# Design review: an antibody Fv against a VapC family toxin

The target is a type II toxin-antitoxin system VapC family toxin from the DPANN group.

Target sequence: MPILLDASFILAVDNERDIHHNKTPNAWIKIANGEYGQYFISDYIFDEISGVSLRKIGKEKTLNLCQRIIHDVPIINIDQHMFDEAWKIFTKTKLNLSFTDCTNIVLLKLINSKNIATFDKAFKEIKEINVIC

Starting Fv, numbered sequentially along each chain: VH: EVQLQESGPSLVKPSQTLSLTCSVTGDSISQYIWSWIRKFPGNKLEYMGYILGLGNILYHPSLKSRISITRDTSKNQYYLQLNSVTTEDTATYYCARGIGEYWGQGTSVTVSS VL: DIVLTQSPATLSVTPGDSVSLSCRASQSGSKGYHWYQQKSHESPRLLIKYASERASGIPSRFSGSGSGTDFTLSINSVETEDFGMYFCQQMDYWTTTFGGGTKLEIK

All structures and effects on binding are computed, not measured.

## 1. Light Y50L and Y93W

Light Tyr50 rests on target Lys30 and Glu35 and hydrogen-bonds to Asn33, while light Tyr93 lies against target Pro25 and Trp28. The variant is predicted to fall far short of the starting Fv, which remains the working design. No reliable pose emerges. Lost hydrogen bonding at 50 or extra bulk at 93 could be responsible.

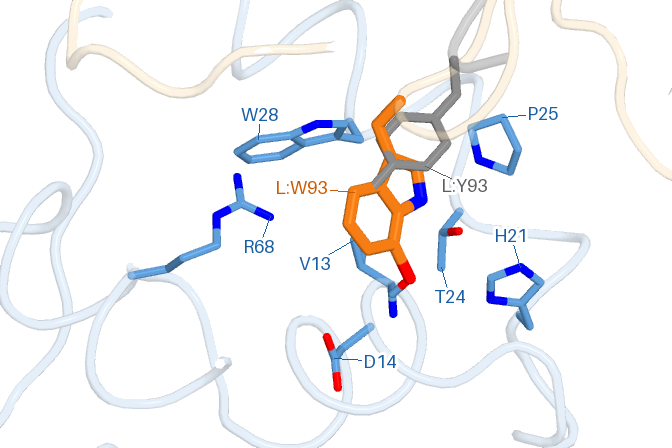
Light Y93W near target Pro25 and Trp28, with the old side chain gray, the new one orange and target residues blue. Throughout, dashed lines are the polar contacts of just the one model drawn; some don't hold up in repeat predictions, and the text doesn't count them.

## 2. Heavy L54Q and G98S

Heavy Leu54 covers target Trp28, Ile69 and Val73, and its backbone hydrogen-bonds to Arg68 and Asp72. Heavy Gly98 grazes target Asn33. Predicted binding under these mutations is severely impaired, and the Fv cannot be placed reliably. Glutamine may leave a hydrophobic patch on the target without a partner.

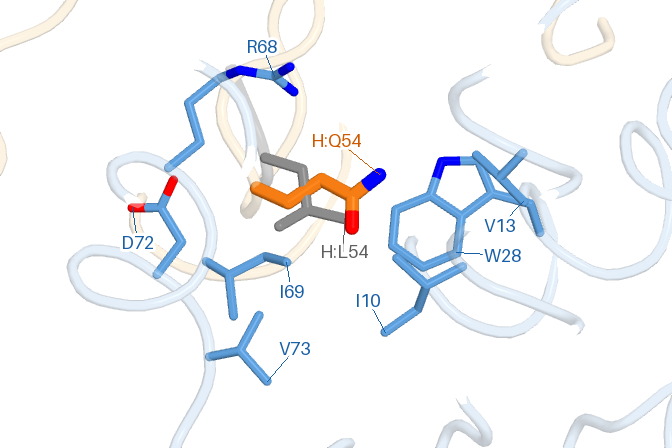
Heavy L54Q with target Trp28, Ile69 and Val73.

## 3. Heavy G53I and L54K

Heavy Gly53 brushes target Trp28, Tyr39 and Asp72, beside the patch that heavy Leu54 covers. Predicted affinity turns out far lower, with no trustworthy pose. Isoleucine may crowd the CDR-H2 turn, and lysine removes hydrophobic cover that the loop may be unable to replace.

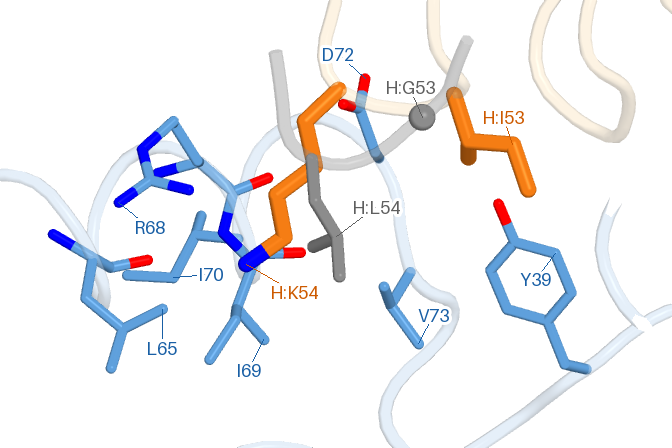
Heavy G53I and L54K, laid onto the earlier pose, near target Tyr39, Ile69 and Asp72.

## 4. Heavy R97K and E101Y

In CDR-H3, heavy Arg97 just reaches target Asn33, and heavy Glu101 sits near the like-charged target Glu35. The variant is predicted to outperform the working design, and both mutations carry forward.

Heavy Tyr101 lies against target Asn33 and hydrogen-bonds to Glu35, while heavy Lys97 makes no lasting contact. Light Trp94 also gains packing against target Trp28 and Ile29. Relief of charge repulsion is a likely reason, although neither mutation is tested alone.

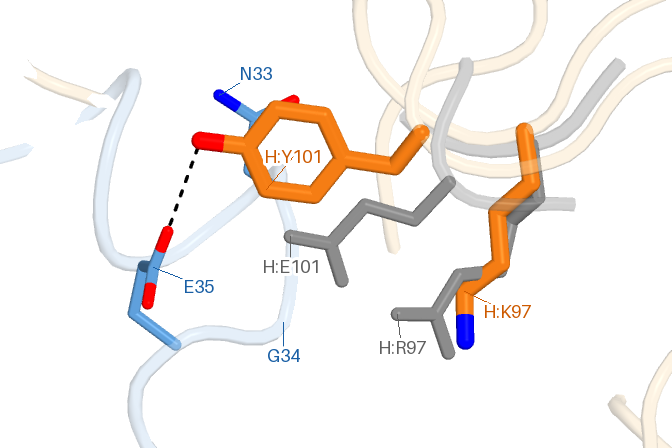
Heavy R97K and E101Y with target Asn33, Gly34 and Glu35.

## 5. Heavy Y32A and L54G

Heavy Tyr32 spans target Ala32, Gly34 and Gly37, and heavy Leu54 rests on target Trp28 and Ile69. Modelled binding is greatly impaired, and no dependable pose results. Both mutations strip away packing surface, which probably explains the loss, but their shares cannot be separated.

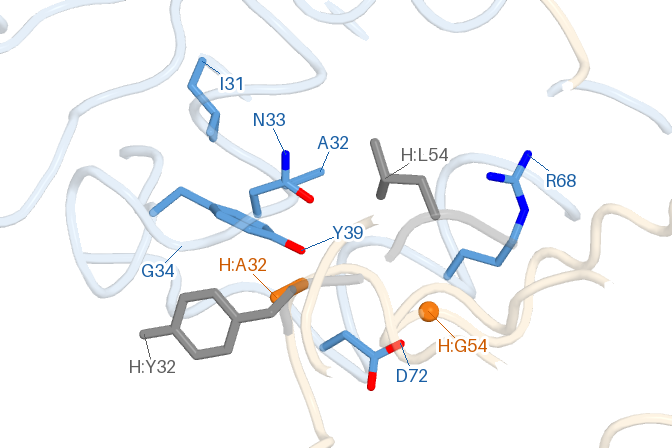
Heavy Y32A and L54G with target Ala32, Gly34, Arg68 and Asp72.

## 6. Heavy G98K and Y101S

Heavy Gly98 skims target Asn33, while heavy Tyr101 engages both that residue and Glu35. Computed affinity turns out lower. Heavy Lys98 leans on target Asn33, but heavy Ser101 holds no contact, and heavy Tyr32 loses its packing against target Ala32 and Gly37. These losses may outweigh the new contacts.

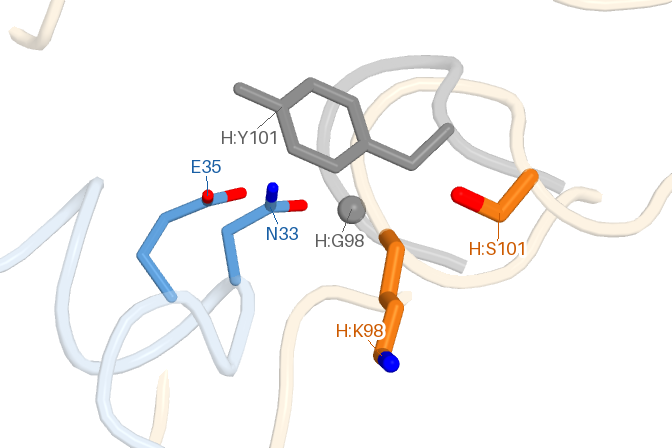
Heavy G98K and Y101S with target Asn33 and Glu35.

## 7. Heavy I99R and light K49N

The backbone of heavy Ile99 hydrogen-bonds to target Asn33, and light Lys49, a framework residue, forms a salt bridge with target Glu35. The variant is predicted to underperform the working design badly, and its placement is uncertain. Asparagine cannot preserve the salt bridge, and arginine may fit poorly at 99.

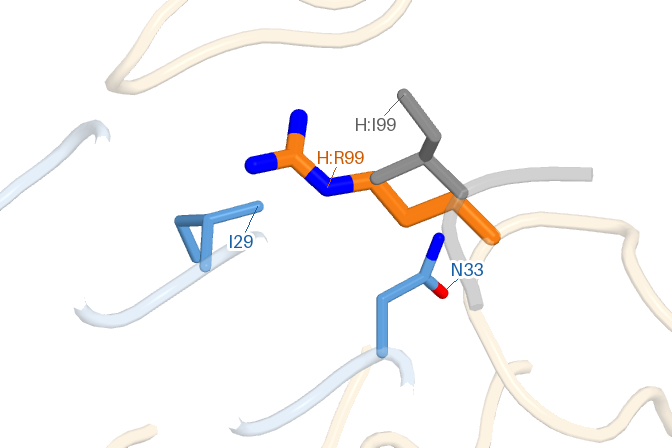
Heavy I99R with target Ile29 and Asn33.

## 8. Heavy Y101N and light Y93L

Heavy Tyr101 contacts target Asn33 and Glu35, while light Tyr93 rests on target Pro25. Predicted binding under this pair is improved, and both mutations join the working design.

Light Leu93 packs against target Pro25 and Trp28, whereas heavy Asn101 only grazes target Asn33. Heavy Asn56 gains a hydrogen bond to target Trp28, and light Tyr50 one to target Asn33. Leucine may fit this nonpolar helix face better. The result also suggests that removing the charge at heavy 101 matters more than having tyrosine there.

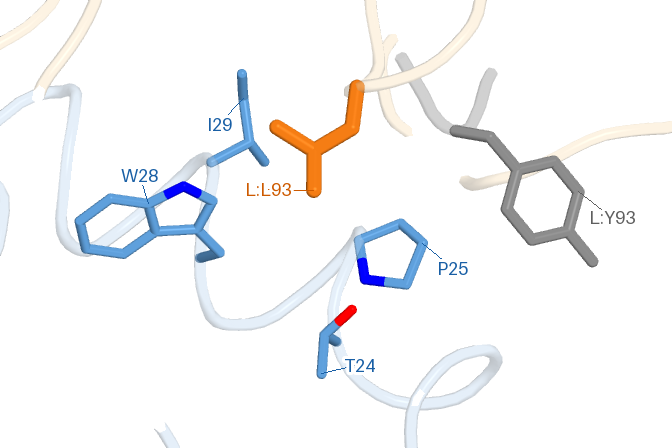
Light Y93L near target Pro25, Trp28 and Ile29, with the old binder laid onto the new pose.

## 9. Heavy G55D and light D92N

Heavy Gly55 lightly touches target Arg68 and Asp72, as light Asp92 does target Ile29. Modelled affinity turns out lower. Heavy Asp55 lies against target Arg68 but brings its negative charge close to Asp72, while light Asn92 stays peripheral. Repulsion is a plausible cause, though the light mutation may contribute.

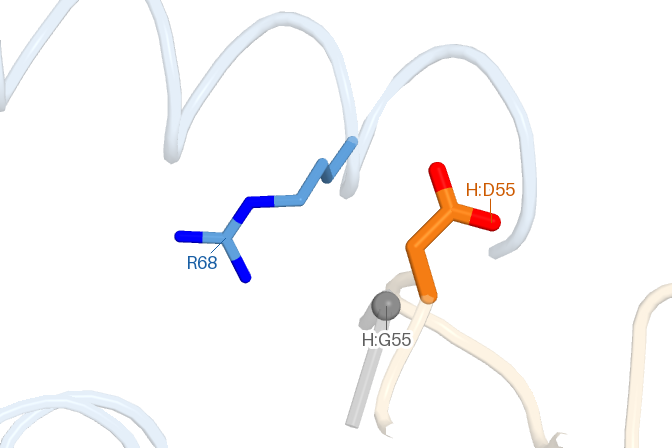
Heavy G55D beside target Arg68.

## 10. Heavy G55R and light L93D

Heavy Gly55 borders target Arg68 and Asp72, and light Leu93 covers target Pro25 and Trp28. The variant is predicted to underperform the working design. Heavy Arg55 presses against the like-charged target Arg68, and light Asp93 makes no stable contact. Lost packing and repulsion may both count: with opposite target charges nearby, either charge at heavy 55 meets its own kind.

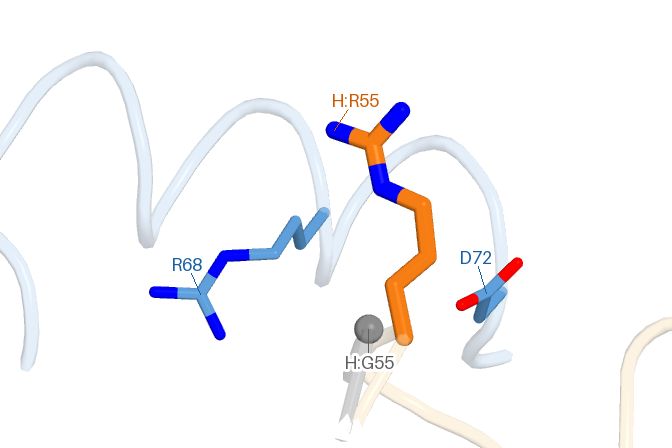
Heavy G55R with target Arg68 and Asp72.

## 11. Heavy L54R and G55F

Heavy Leu54 sits on target Trp28 and Ile69, while heavy Gly55 only brushes target Arg68 and Asp72. Computed binding is improved, and the variant becomes the working design.

Heavy Phe55 packs against target Arg68, Ile69, Asp72 and Val73. Heavy Arg54 runs along target Arg68 and His71, hydrogen-bonds to His71 and keeps the backbone bond to Asp72. The neutral ring appears to take over the hydrophobic role, freeing position 54 for polar contacts. That would explain why the other Leu54 replacements, which lack Phe55, fare poorly.

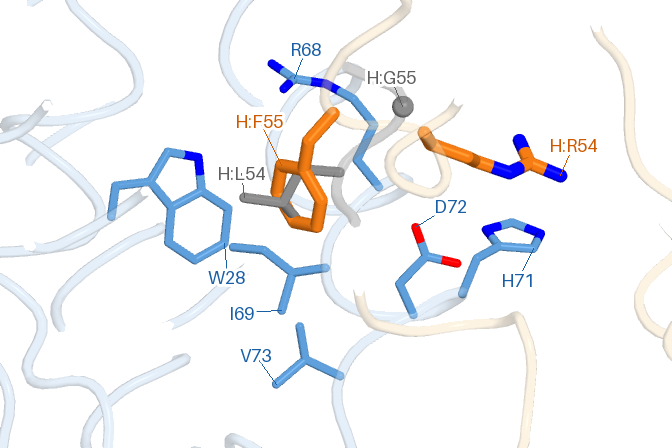
Heavy L54R and G55F near target Arg68, Ile69, His71 and Val73, with the old binder laid onto the new pose.

## 12. Heavy Q31W and I33Y

Heavy Gln31 hydrogen-bonds to the backbone of target Tyr39 and Asp72. Heavy Ile33 packs against target Ala32, and their backbones share a hydrogen bond. Predicted affinity turns out much lower, with no credible pose. The larger rings may prevent the close approach that these bonds require.

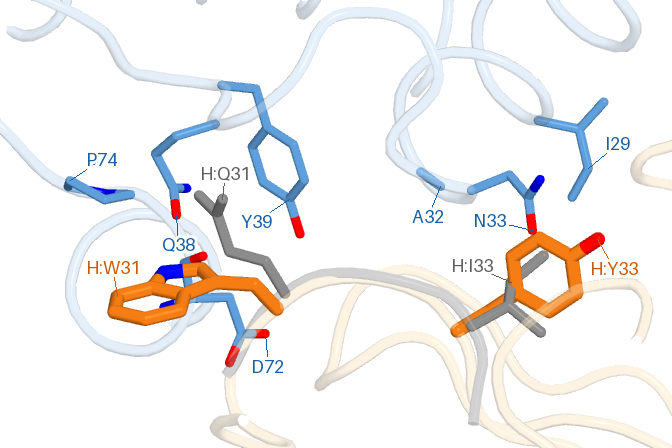
Heavy Q31W and I33Y with target Ala32, Tyr39 and Asp72.

## 13. Heavy L58Y and I99V

Heavy Leu58 has no consistent target contact, and heavy Ile99 now only skims target Asn33 and Glu35. The variant is predicted to trail the working design by a wide margin.

Heavy Tyr58 remains unengaged, and the backbone of heavy Val99 hydrogen-bonds to target Asn33. However, heavy Arg54 loses its packing against target Arg68, as does heavy Phe55 against target Ile69 and Val73. The mutated residues' own contacts do not explain the drop, which may reflect an indirect shift of CDR-H2.

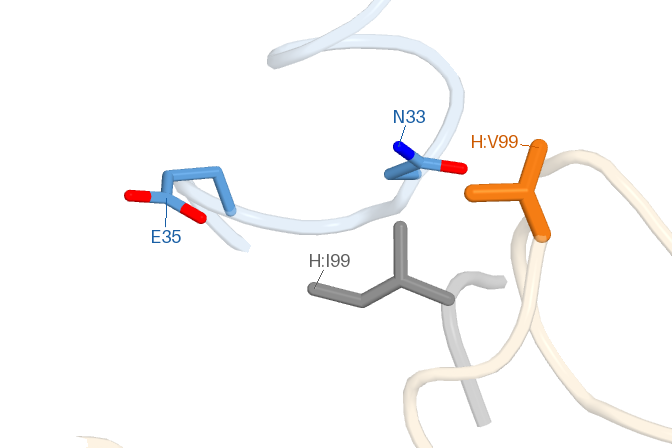
Heavy I99V with target Asn33 and Glu35.

## 14. Light K31R and M91E

Light Lys31 makes no lasting contact, and light Met91 grazes target Asn33. Predicted binding is strongly impaired. Yet light Arg31 meets target Asn26, and light Glu91 packs against target Ile29 and hydrogen-bonds to Asn33. These contacts do not account for the result, though partly burying a carboxylate could be costly.

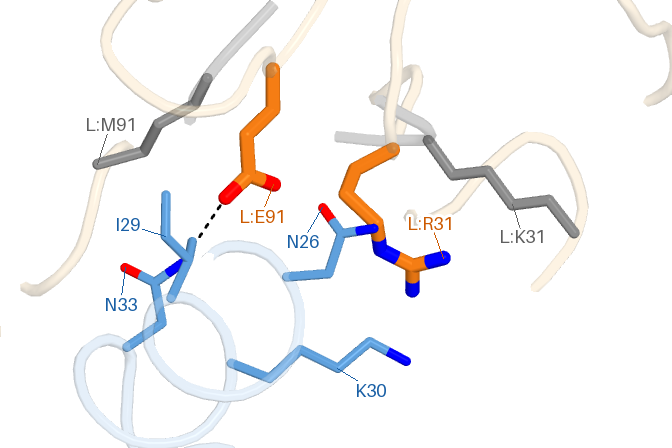
Light K31R and M91E with target Asn26, Ile29 and Asn33.

## 15. Heavy Y32N and light D92I

Heavy Tyr32 lies across target Ala32, Gly34, Gly37 and Tyr39 and hydrogen-bonds to the backbone of Gly37 and Gln38. Light Asp92 just reaches target Ile29. Computed affinity turns out far lower, and the pose is unresolved. Asparagine is probably too short to replace the ring, although the light mutation may add to the loss.

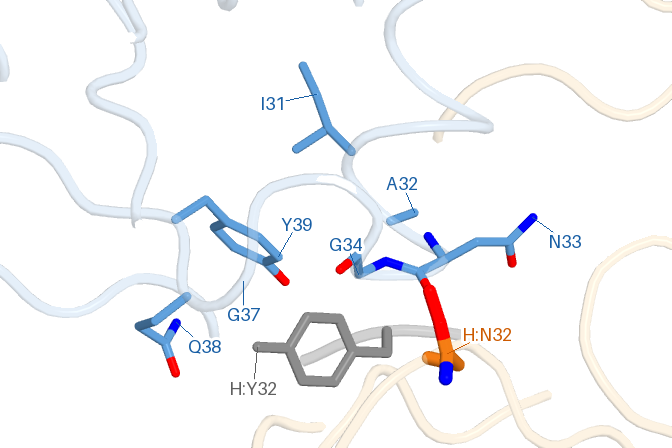
Heavy Y32N with target Ala32, Gly34, Gly37 and Tyr39.

## 16. Light Y50E and D92T

Light Tyr50 rests on target Lys30 and Glu35, hydrogen-bonding to the latter, while light Asp92 brushes target Ile29. The variant is predicted to fall far below the working design and has no reliable pose. Trading the ring for a negative charge beside target Glu35 is a likely cause, but it is not isolated.

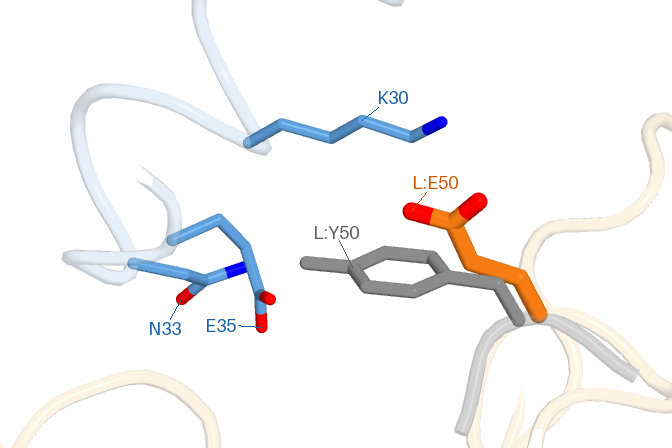
Light Y50E, laid onto the earlier pose, near target Lys30, Asn33 and Glu35.

## 17. Heavy G98L and light L93K

Heavy Gly98 lies at the edge of target Asn33, and light Leu93 now contacts target Trp28 and Ile29. Modelled binding is severely impaired, with no clear placement of the Fv. Lysine probably suits this nonpolar surface poorly, and CDR-H3 may need the flexibility or small size of glycine.

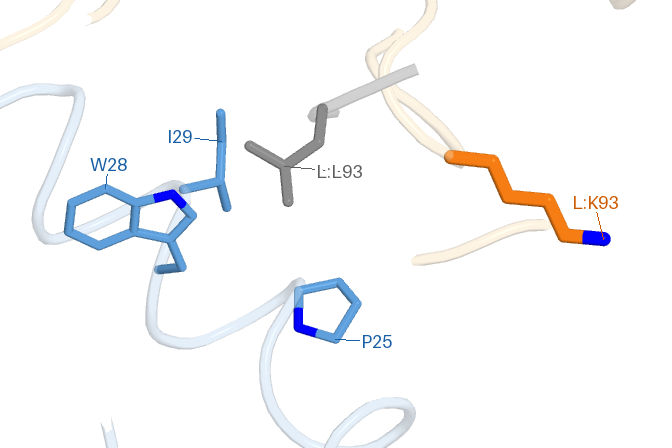
Light L93K, laid onto the earlier pose, near target Pro25, Trp28 and Ile29.

## The final design and what the target wants

Variant 11 is the best overall, with predicted binding far better than that of the starting Fv. It carries heavy L54R, G55F, R97K and E101N, together with light Y93L, and its interface is modelled with confidence.

Final sequence: VH: EVQLQESGPSLVKPSQTLSLTCSVTGDSISQYIWSWIRKFPGNKLEYMGYILGRFNILYHPSLKSRISITRDTSKNQYYLQLNSVTTEDTATYYCAKGIGNYWGQGTSVTVSS VL: DIVLTQSPATLSVTPGDSVSLSCRASQSGSKGYHWYQQKSHESPRLLIKYASERASGIPSRFSGSGSGTDFTLSINSVETEDFGMYFCQQMDLWTTTFGGGTKLEIK

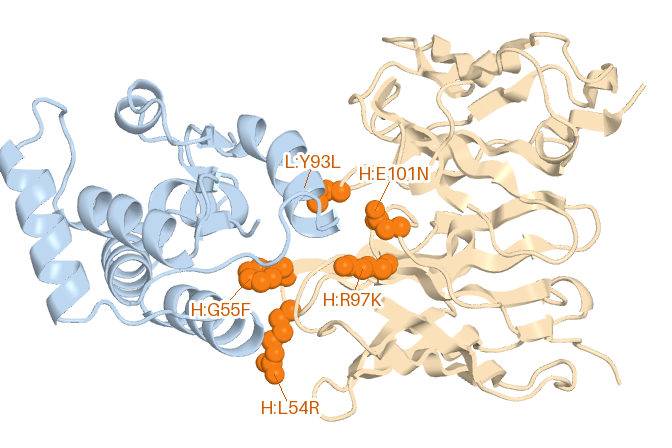
The final complex, with the target pale blue, the binder pale orange and side chains that differ from the start as orange spheres.

Because every variant pairs two mutations, preferences at single positions are inferences. The predictions favor hydrophobic cover in two places. Target Ile69 and Val73 are best served by heavy Phe55, with heavy Arg54 alongside reaching target His71. The target helix bearing Pro25, Trp28, Ile29 and Ala32 takes nonpolar side chains from heavy Ile33 and Leu52 and from light Leu93 and Trp94.

They also favor keeping heavy Gln31 and Tyr32, which hydrogen-bond to the target's backbone, and giving its acids positive partners: heavy Arg71 for target Asp72, and light Lys49 for target Glu35. Around that glutamate, the preferred arrangement includes the ring and hydroxyl of light Tyr50 and a neutral residue at heavy 101.

The predictions argue against charge at heavy 55 or light 93, acids at light 50 or 91, large rings at heavy 31 and 33 together, and removing heavy Leu54 without replacing its packing. Heavy Gly98 and Ile99 are also safest left alone, since every variant that changes either is predicted to bind less well.